# Side-chain replacements in a nanobody designed against N-(5'-phosphoribosyl)anthranilate isomerase

The site on this alphaproteobacterial N-(5'-phosphoribosyl)anthranilate isomerase posed a mixed chemical problem. Its helices and loops placed phenylalanines and a valine among glutamates and arginines, so a binder had to cover nonpolar surface without leaving the neighbouring charges unsatisfied. All structures and effects on binding described here were computed, not measured.

Target sequence: MENLPPNHSPEAFLADVFGTRLVRDGKVLRRSARDIERYFGKEVFVEEVYRRGFRAIENAGQIIVFCNRDPVRILRPKSASYSRHDI

Starting nanobody (VHH): QVQLQESGGGLVQPGGSLRLSCAASGFTSDNFYNWWVRQAPGEGREWVSVIRLDNGKTYYADSVKGRFTIARDNVKNTLYLLMDSLKSDDTAVYYCAAMENRSDLTGIKWHWGQGTQVTVSS

Predicted starting complex, target first:
């Protein structure tokens, strides 16, 4: 009995998140943190991300999932170009 | 075939308690999560509580924390939701759900019960 309309059911939302080609192809996906909390629970969602060997970050109300096993690294500029030899 | 069947709903006064049950059978692969999800009139479905079966961890929506308890009897293959301190906002149809991993293209199949009505009214 397939029965739930898309867009308004947790089943359709969950299939949209984890059943996409982006997930299958090891790519990056982006979803609303509010929708994730409403349909999954954010903590449970993060547990499932980790169970798959993936990683996720949250920014500005969105969750970014890296659908591969490679580590995520936050980039920052190198500070060496601002040495204090000009004081 | 996977079958999920909820029971234990009913009419209760504010401050009251109920215990919901969900009998499960028919899984052919791994069942990793069991869920309680609810739907109030005119609303979409929202999660209530989850238990992760491989480690027993439990999770609750903020709206029910401290009032609801999820539990699983692994021998009977039965999921429970103990609901205390019920409020009118808890009025909804409550569904149990299970996530079954599949080896096909999607890797996931969800199974849902038919739901049980909980009404909190004075």
């Amino acid at each position: 009995m397939e029965n739930l309309p898309p867009n308004h059911s947790p089943e359709a939302f969950l299939a949209d998140v984890f059943g996409t080609r982006l997930v299958r192809d090891g790519k990056v996906l982006r979803r609303s943190a509010r929708d994730i909390e409403r349909y999954f629970g954010k903590e449970v969602f993060v547990e499932e991300v980790y169970r798959r060997g993936f990683r996720a970050i949250e920014n500005a109300g969105q969750i970014i999932v890296f659908c591969n096993r490679d580590p995520v690294r936050i980039l920052r500029p190198k500070s060496a170009s601002y040495s204090r030899h000009d004081i | 075939q996977v079958q999920l069947q909820e029971s234990g709903g009913g009419l209760v006064q504010p401050g009251g308690s109920l215990r919901l049950s969900c009998a499960a059978s028919g899984f052919t692969s791994d069942n990793f999560y069991n869920w309680w999800v609810r739907q109030a009139p005119g609303e979409g479905r929202e999660w209530v509580s989850v238990i992760r079966l491989d480690n027993g961890k439990t999770y609750y929506a903020d709206s029910v924390k401290g009032r609801f308890t999820i539990a699983r009897d692994n021998v009977k293959n039965t999921l429970y939701l103990l609901m205390d301190s019920l409020k009118s906002d808890d009025t909804a149809v409550y569904y149990c759900a299970a996530m079954e991993n599949r080896s096909d293209l999607t890797g996931i199949k969800w199974h849902w019960g038919q739901g049980t009505q909980v009404t909190v009214s004075s």

Residues were numbered sequentially along each chain, not by an antibody scheme. In the starting design, the first lead, CDR1 and CDR2 lay against target Phe40, Val44 and nearby charged residues, while CDR3 reached target Leu14 and Phe18. Framework Trp47 packed against and hydrogen-bonded to target Glu37 and Arg38.

(1) Tyr33→Gly/Trp35→Asp replaced two CDR1 aromatics. Both had rested on target Val44, with Tyr33 also hydrogen-bonding to target Glu48 and Trp35 covering target Phe40. The variant was a poorer predicted binder than the start and could not be placed reliably. Removing two rings and bringing a carboxylate to a nonpolar patch were both plausible causes.

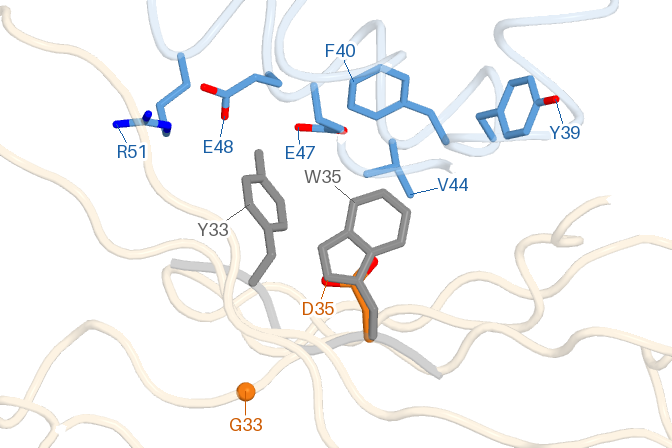
Tyr33→Gly/Trp35→Asp laid onto the earlier pose near target Phe40, Val44 and Glu48, with old side chains gray, new ones orange and target residues blue. In every panel, a dashed line is a polar contact in that particular model; a bond that most other predictions lack is treated as absent in the text.

(2) Phe32→Gln/Trp35→Val also altered CDR1, where Phe32 had lain against target Arg51 and Trp35 against target Phe40 and Val44. This gave a poorer predicted binder with no dependable pose. Valine may have been too short to cover the patch, although its effect was not separated from that of glutamine.

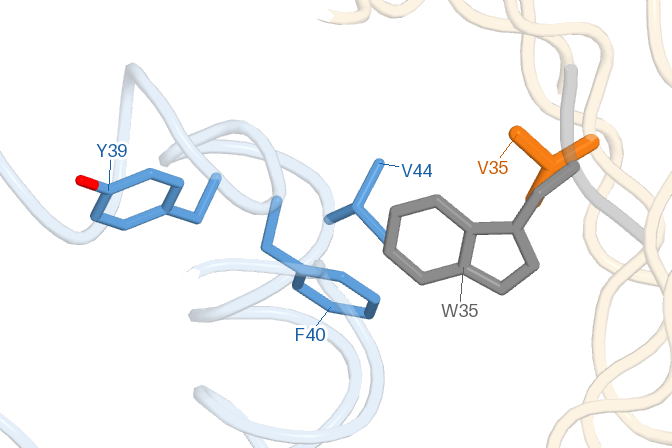
Trp35→Val beside target Tyr39, Phe40 and Val44.

(3) Val50→Leu/Ile108→Leu exchanged aliphatic residues that had touched target Val44 from CDR2 and target Phe18 and Arg52 from CDR3, respectively. The variant was a poorer predicted binder, and its contacts remained uncertain. The extra carbon at position 50 might have crowded target Val44, but neither replacement was tested alone.

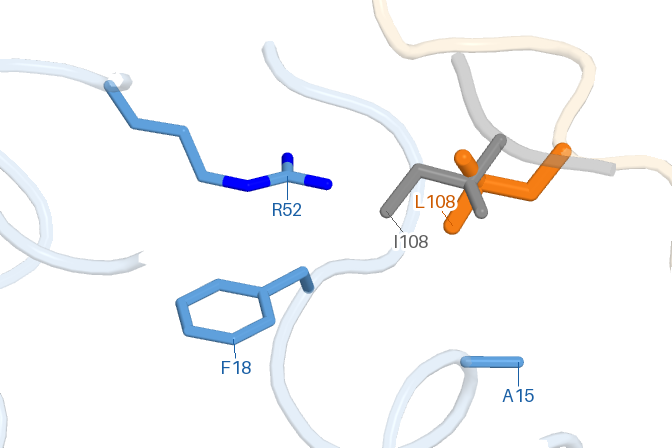
Ile108→Leu with target Ala15, Phe18 and Arg52.

(4) Arg52→Ala/Lys57→Arg changed the two CDR2 residues that formed salt bridges with target Glu47. A poorer predicted binder resulted, without a well-defined binding mode. Arginine preserved the charge at position 57, so losing the cation at binder position 52, opposite an acidic helix, seemed the likelier cause.

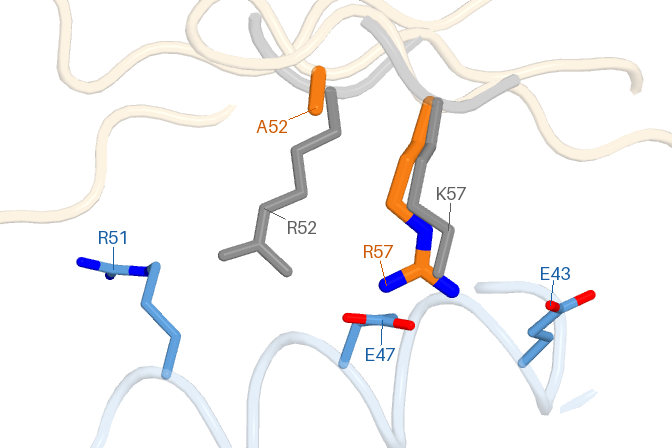
Arg52→Ala/Lys57→Arg laid onto the earlier pose, facing target Glu43, Glu47 and Arg51.

(5) In Asn101→Val/Ile108→Met, the outgoing CDR3 asparagine had hydrogen-bonded to target Arg51, and the isoleucine had contacted target Phe18 and Arg52. The variant was a better predicted binder and became the current lead. Val101 only grazed target Glu48, Arg51 and Arg52, while Met108 settled against target Leu14 and Phe18. Binder Leu105 gained a backbone hydrogen bond to target Arg52. Together, the replacements may have let CDR3 sit more favorably.

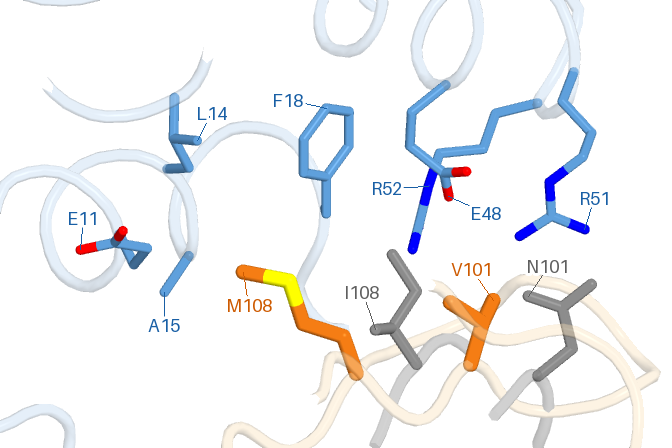
Asn101→Val/Ile108→Met among target Leu14, Phe18, Glu48, Arg51 and Arg52.

(6) Val50→Trp enlarged the CDR2 side chain that met target Val44. Compared with the current lead, this was a far poorer predicted binder, and no reliable complex emerged. The indole probably could not fit a space suited to valine, in keeping with the leucine-containing variant 3.

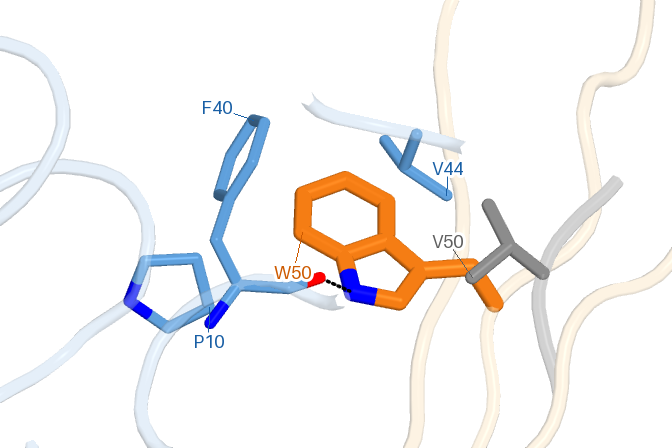
Val50→Trp near target Pro10, Phe40 and Val44.

(7) Met99→Phe replaced a CDR3 residue in light contact with target Phe40. The result was a poorer predicted binder. The new ring lay against target Glu48 instead, and binder Trp47 lost its packing on target Arg38. A rigid ring beside a carboxylate was probably a worse match than flexible methionine beside an aromatic.

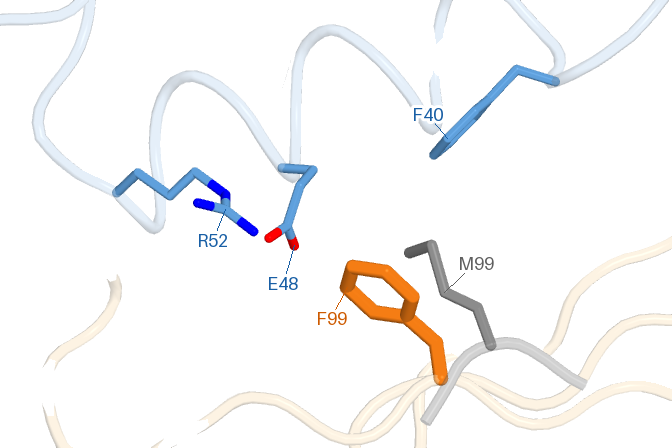
Met99→Phe with target Phe40, Glu48 and Arg52.

(8) Thr106→Leu altered a CDR3 residue that had leaned on target Arg21. It yielded a poorer predicted binder, in which leucine met target Arg24 instead. A small polar residue may have suited these charged surroundings better, although the exchange of contacts did not clearly explain the result.

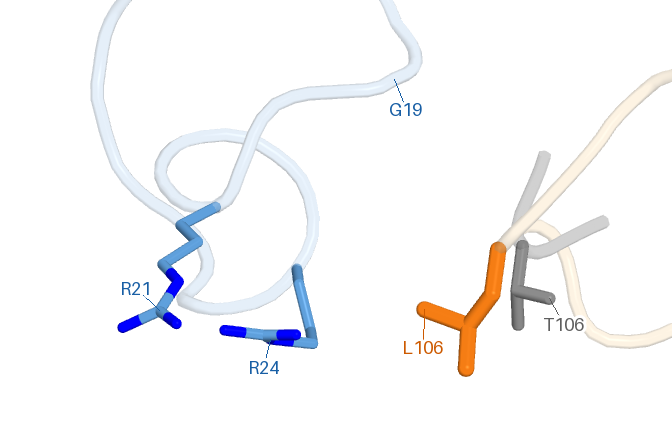
Thr106→Leu beside target Gly19, Arg21 and Arg24.

(9) Val101→Gly/Lys109→Gln removed the valine that brushed target Glu48, Arg51 and Arg52, along with a CDR3 lysine lacking a persistent target partner. The variant was a poorer predicted binder. Gly101 just reached target Arg51, and Gln109 made no lasting contact. Binder Arg45 gained contact with target Leu4, but binder Tyr33 stopped packing on target Val44 and Glu48. Glycine may have loosened CDR3 and withdrawn support from that tyrosine, though it was not tested alone.

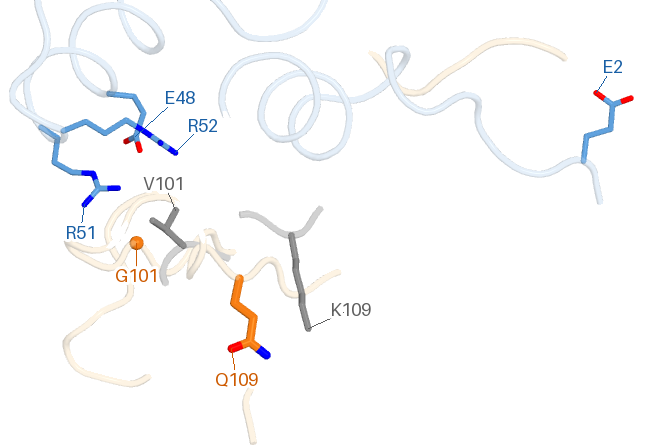
Val101→Gly/Lys109→Gln with target Glu2, Glu48, Arg51 and Arg52.

(10) Tyr33→Phe/Lys109→Arg combined two conservative replacements. Tyr33 had packed on target Val44 and Glu48 and hydrogen-bonded to the latter, whereas Lys109 had no stable contact. The pair produced a far poorer predicted binder whose placement was uncertain. Loss of the hydroxyl as a donor to the carboxylate was the simplest explanation, but a contribution from arginine could not be excluded.

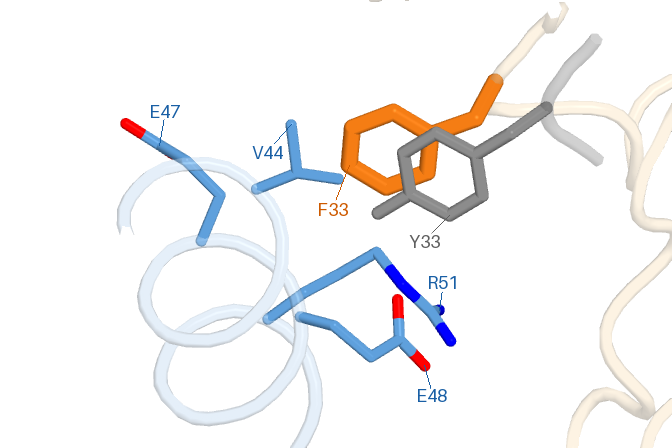
Tyr33→Phe facing target Val44, Glu47, Glu48 and Arg51.

(11) Trp35→Phe/His111→Asn reduced the ring covering target Phe40 and replaced a CDR3 histidine that made no regular target contact. This variant was a poorer predicted binder with no trustworthy pose. Phenylalanine may have given up surface without offering a polar interaction in return, or Asn111 may have disturbed the loop.

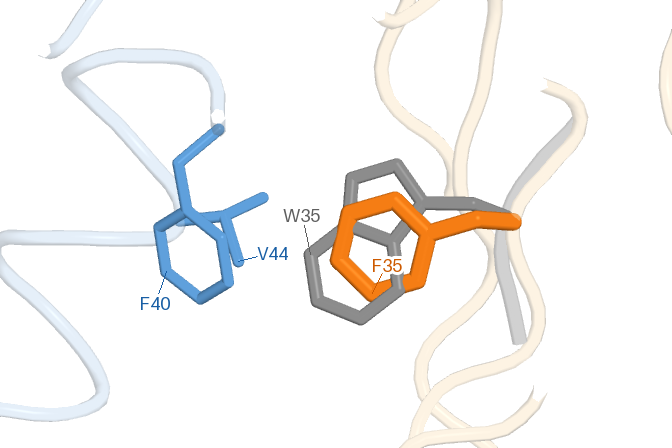
Trp35→Phe next to target Phe40 and Val44.

(12) Tyr59→Arg replaced a CDR2 ring that spanned target Glu43, Val44 and Glu47 and hydrogen-bonded to the last. Despite its complementary charge, the variant was a poorer predicted binder, and its contacts could not be assigned. Flexible arginine probably could not reproduce tyrosine's flat packing across the helix.

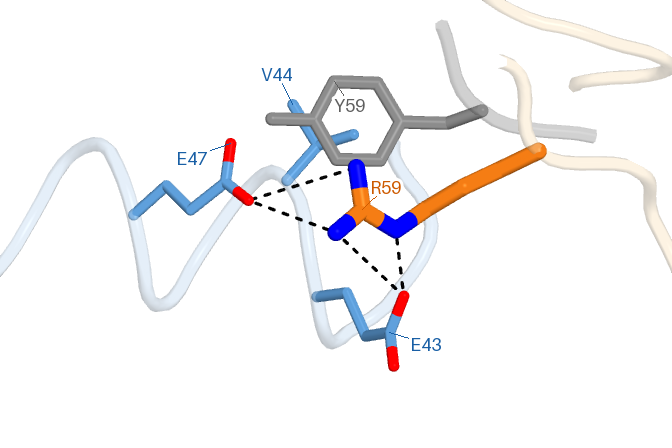
Tyr59→Arg opposite target Glu43, Val44 and Glu47.

(13) Trp35→Tyr/Met108→Leu changed the residues resting on target Phe40 and on target Leu14 and Phe18, respectively. A better predicted binder resulted and became the current lead, retaining Val101. Tyr35 kept the packing on target Phe40 and added a hydrogen bond to its backbone. Leu108 bridged target Phe18 and Phe40, while binder Trp110 lost contact with target Glu11. The gain plausibly came from engaging target Phe40 through both ring and backbone. Leucine's acceptance here also pointed to position 50 as the difficulty in variant 3.

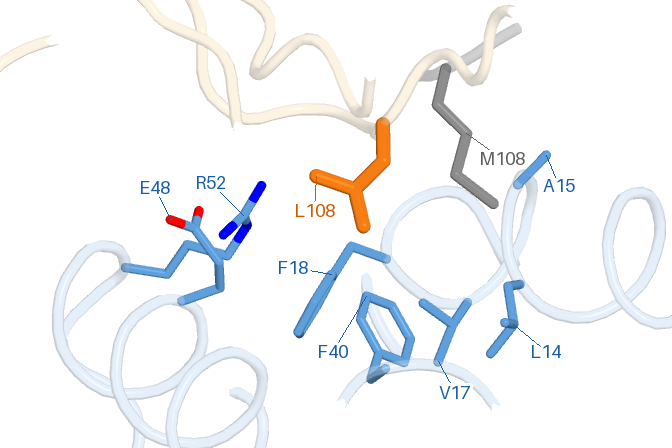
Met108→Leu among target Leu14, Ala15, Phe18 and Phe40.

(14) Asn34→Leu altered a CDR1 residue with no sustained target contact. The variant was a better predicted binder and was carried forward as the current lead. Leu34 likewise stayed off the target, but binder Trp110 gained packing on target Tyr39, and binder Trp112 lost its packing on target Glu11. Direct contacts did not explain the gain; leucine may have helped position its neighbours Tyr33 and Tyr35.

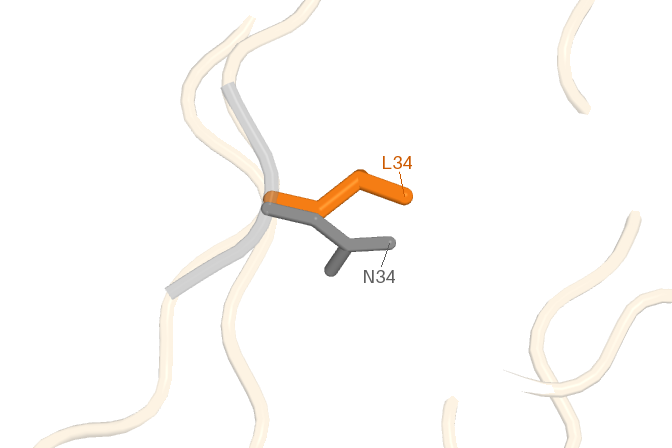
Asn34→Leu, with no target residue near enough to be drawn.

(15) Phe32→Tyr/Tyr35→Trp changed a phenylalanine that by then had no consistent target contact and the tyrosine that packed on and hydrogen-bonded to target Phe40. This made a poorer predicted binder with a shifted pose. Tyr32 remained unengaged, and Trp35 covered target Phe40 and Val44 without the hydrogen bond. Binder Glu43, Trp47 and Leu105 gained contacts with target Arg38, Tyr39 and Arg24, respectively. These apparently did not offset the losses, which included Trp47's packing and a hydrogen bond at target Glu37, and Leu108's backbone hydrogen bond to target Asp16.

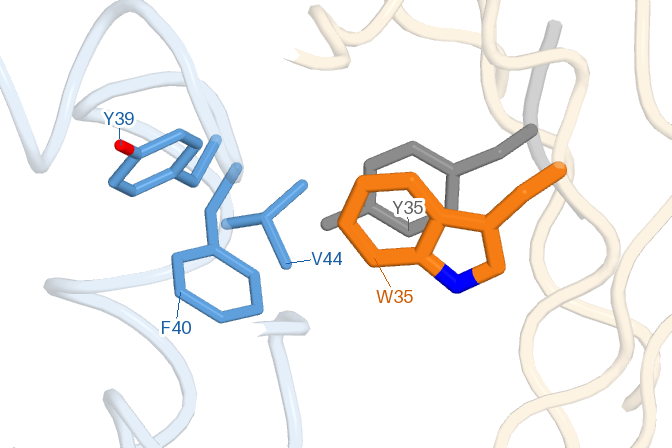
Tyr35→Trp beside target Tyr39, Phe40 and Val44.

(16) Tyr35→Trp alone replaced the same partner of target Phe40. It gave a far poorer predicted binder than the current lead. Tryptophan again covered target Phe40 and Val44 without the backbone hydrogen bond, and the pose moved. Binder Leu108 gained contact with target Leu14, but Trp47 lost the same interactions with target Glu37, and Lys57 lost its salt bridge to target Glu43. This isolated a preference for tyrosine, probably reflecting its hydroxyl and smaller ring. The contacts did not clearly show why the loss was milder alongside Tyr32.

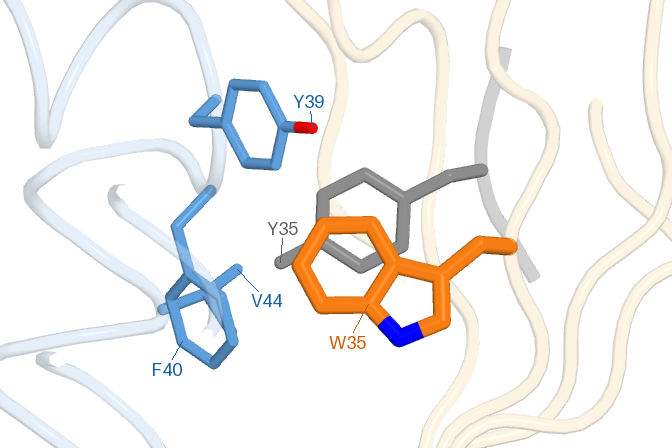
Tyr35→Trp with target Tyr39, Phe40 and Val44.

(17) Leu105→Ile/Leu108→Asp replaced two CDR3 leucines. Leu105 had lain along target Arg51 and Arg52, and Leu108 against target Phe18 and Phe40, with backbone hydrogen bonds to target Arg52 and Asp16, respectively. The variant was a far poorer predicted binder and had no credible pose. Burying a carboxylate between phenylalanines was the likeliest cause, although β-branching at position 105 might also have strained the loop.

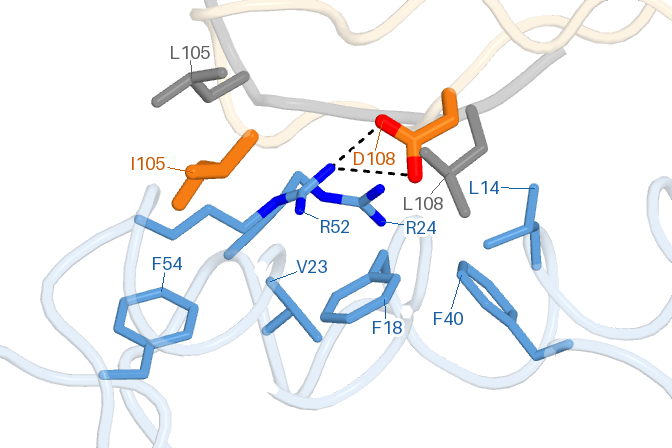
Leu105→Ile/Leu108→Asp near target Leu14, Phe18, Phe40 and Arg52.

Variant 14 was the best design overall, carrying Asn34→Leu/Trp35→Tyr/Asn101→Val/Ile108→Leu. It was a far better predicted binder than the start, and its interface was modelled with moderate confidence.

Final sequence: QVQLQESGGGLVQPGGSLRLSCAASGFTSDNFYLYWVRQAPGEGREWVSVIRLDNGKTYYADSVKGRFTIARDNVKNTLYLLMDSLKSDDTAVYYCAAMEVRSDLTGLKWHWGQGTQVTVSS

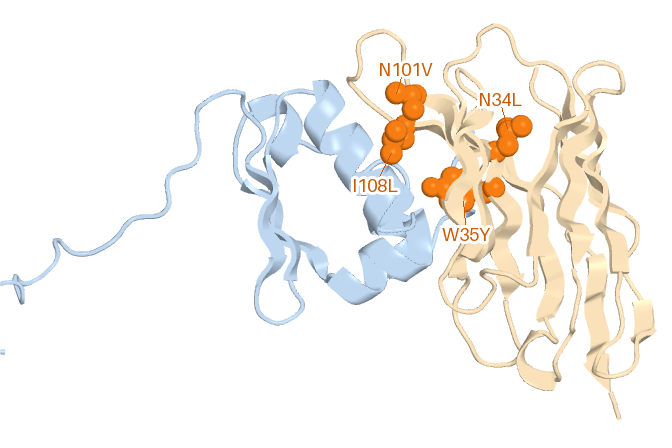
The final complex, with the target pale blue, the binder pale orange and side chains that differ from the start as orange spheres.

The predictions favored a binder that surrounded target Phe40 and Val44 with well-fitting side chains while satisfying nearby polar groups. Tyrosines at binder positions 33, 35 and 59 did both, hydrogen-bonding to target Glu48, the Phe40 backbone and Glu47, respectively. Compact Val50, flexible Met99 and aliphatic Leu108 completed the core, flanked by Trp47 and Trp110, which were never varied. Cationic binder Arg52 and Lys57 paired with the target's glutamates, Val101 and Leu105 packed along the charged rim, and Leu34 appeared to help indirectly.

The predictions disfavored extra bulk at binder position 50, phenylalanine at 99, leucine at 106, arginine at 59 and tryptophan in place of Tyr35. Paired replacements argued, less directly, against carboxylates at 35 or 108, glycine at 101, and removing either the hydroxyl at 33 or the positive charge at 52.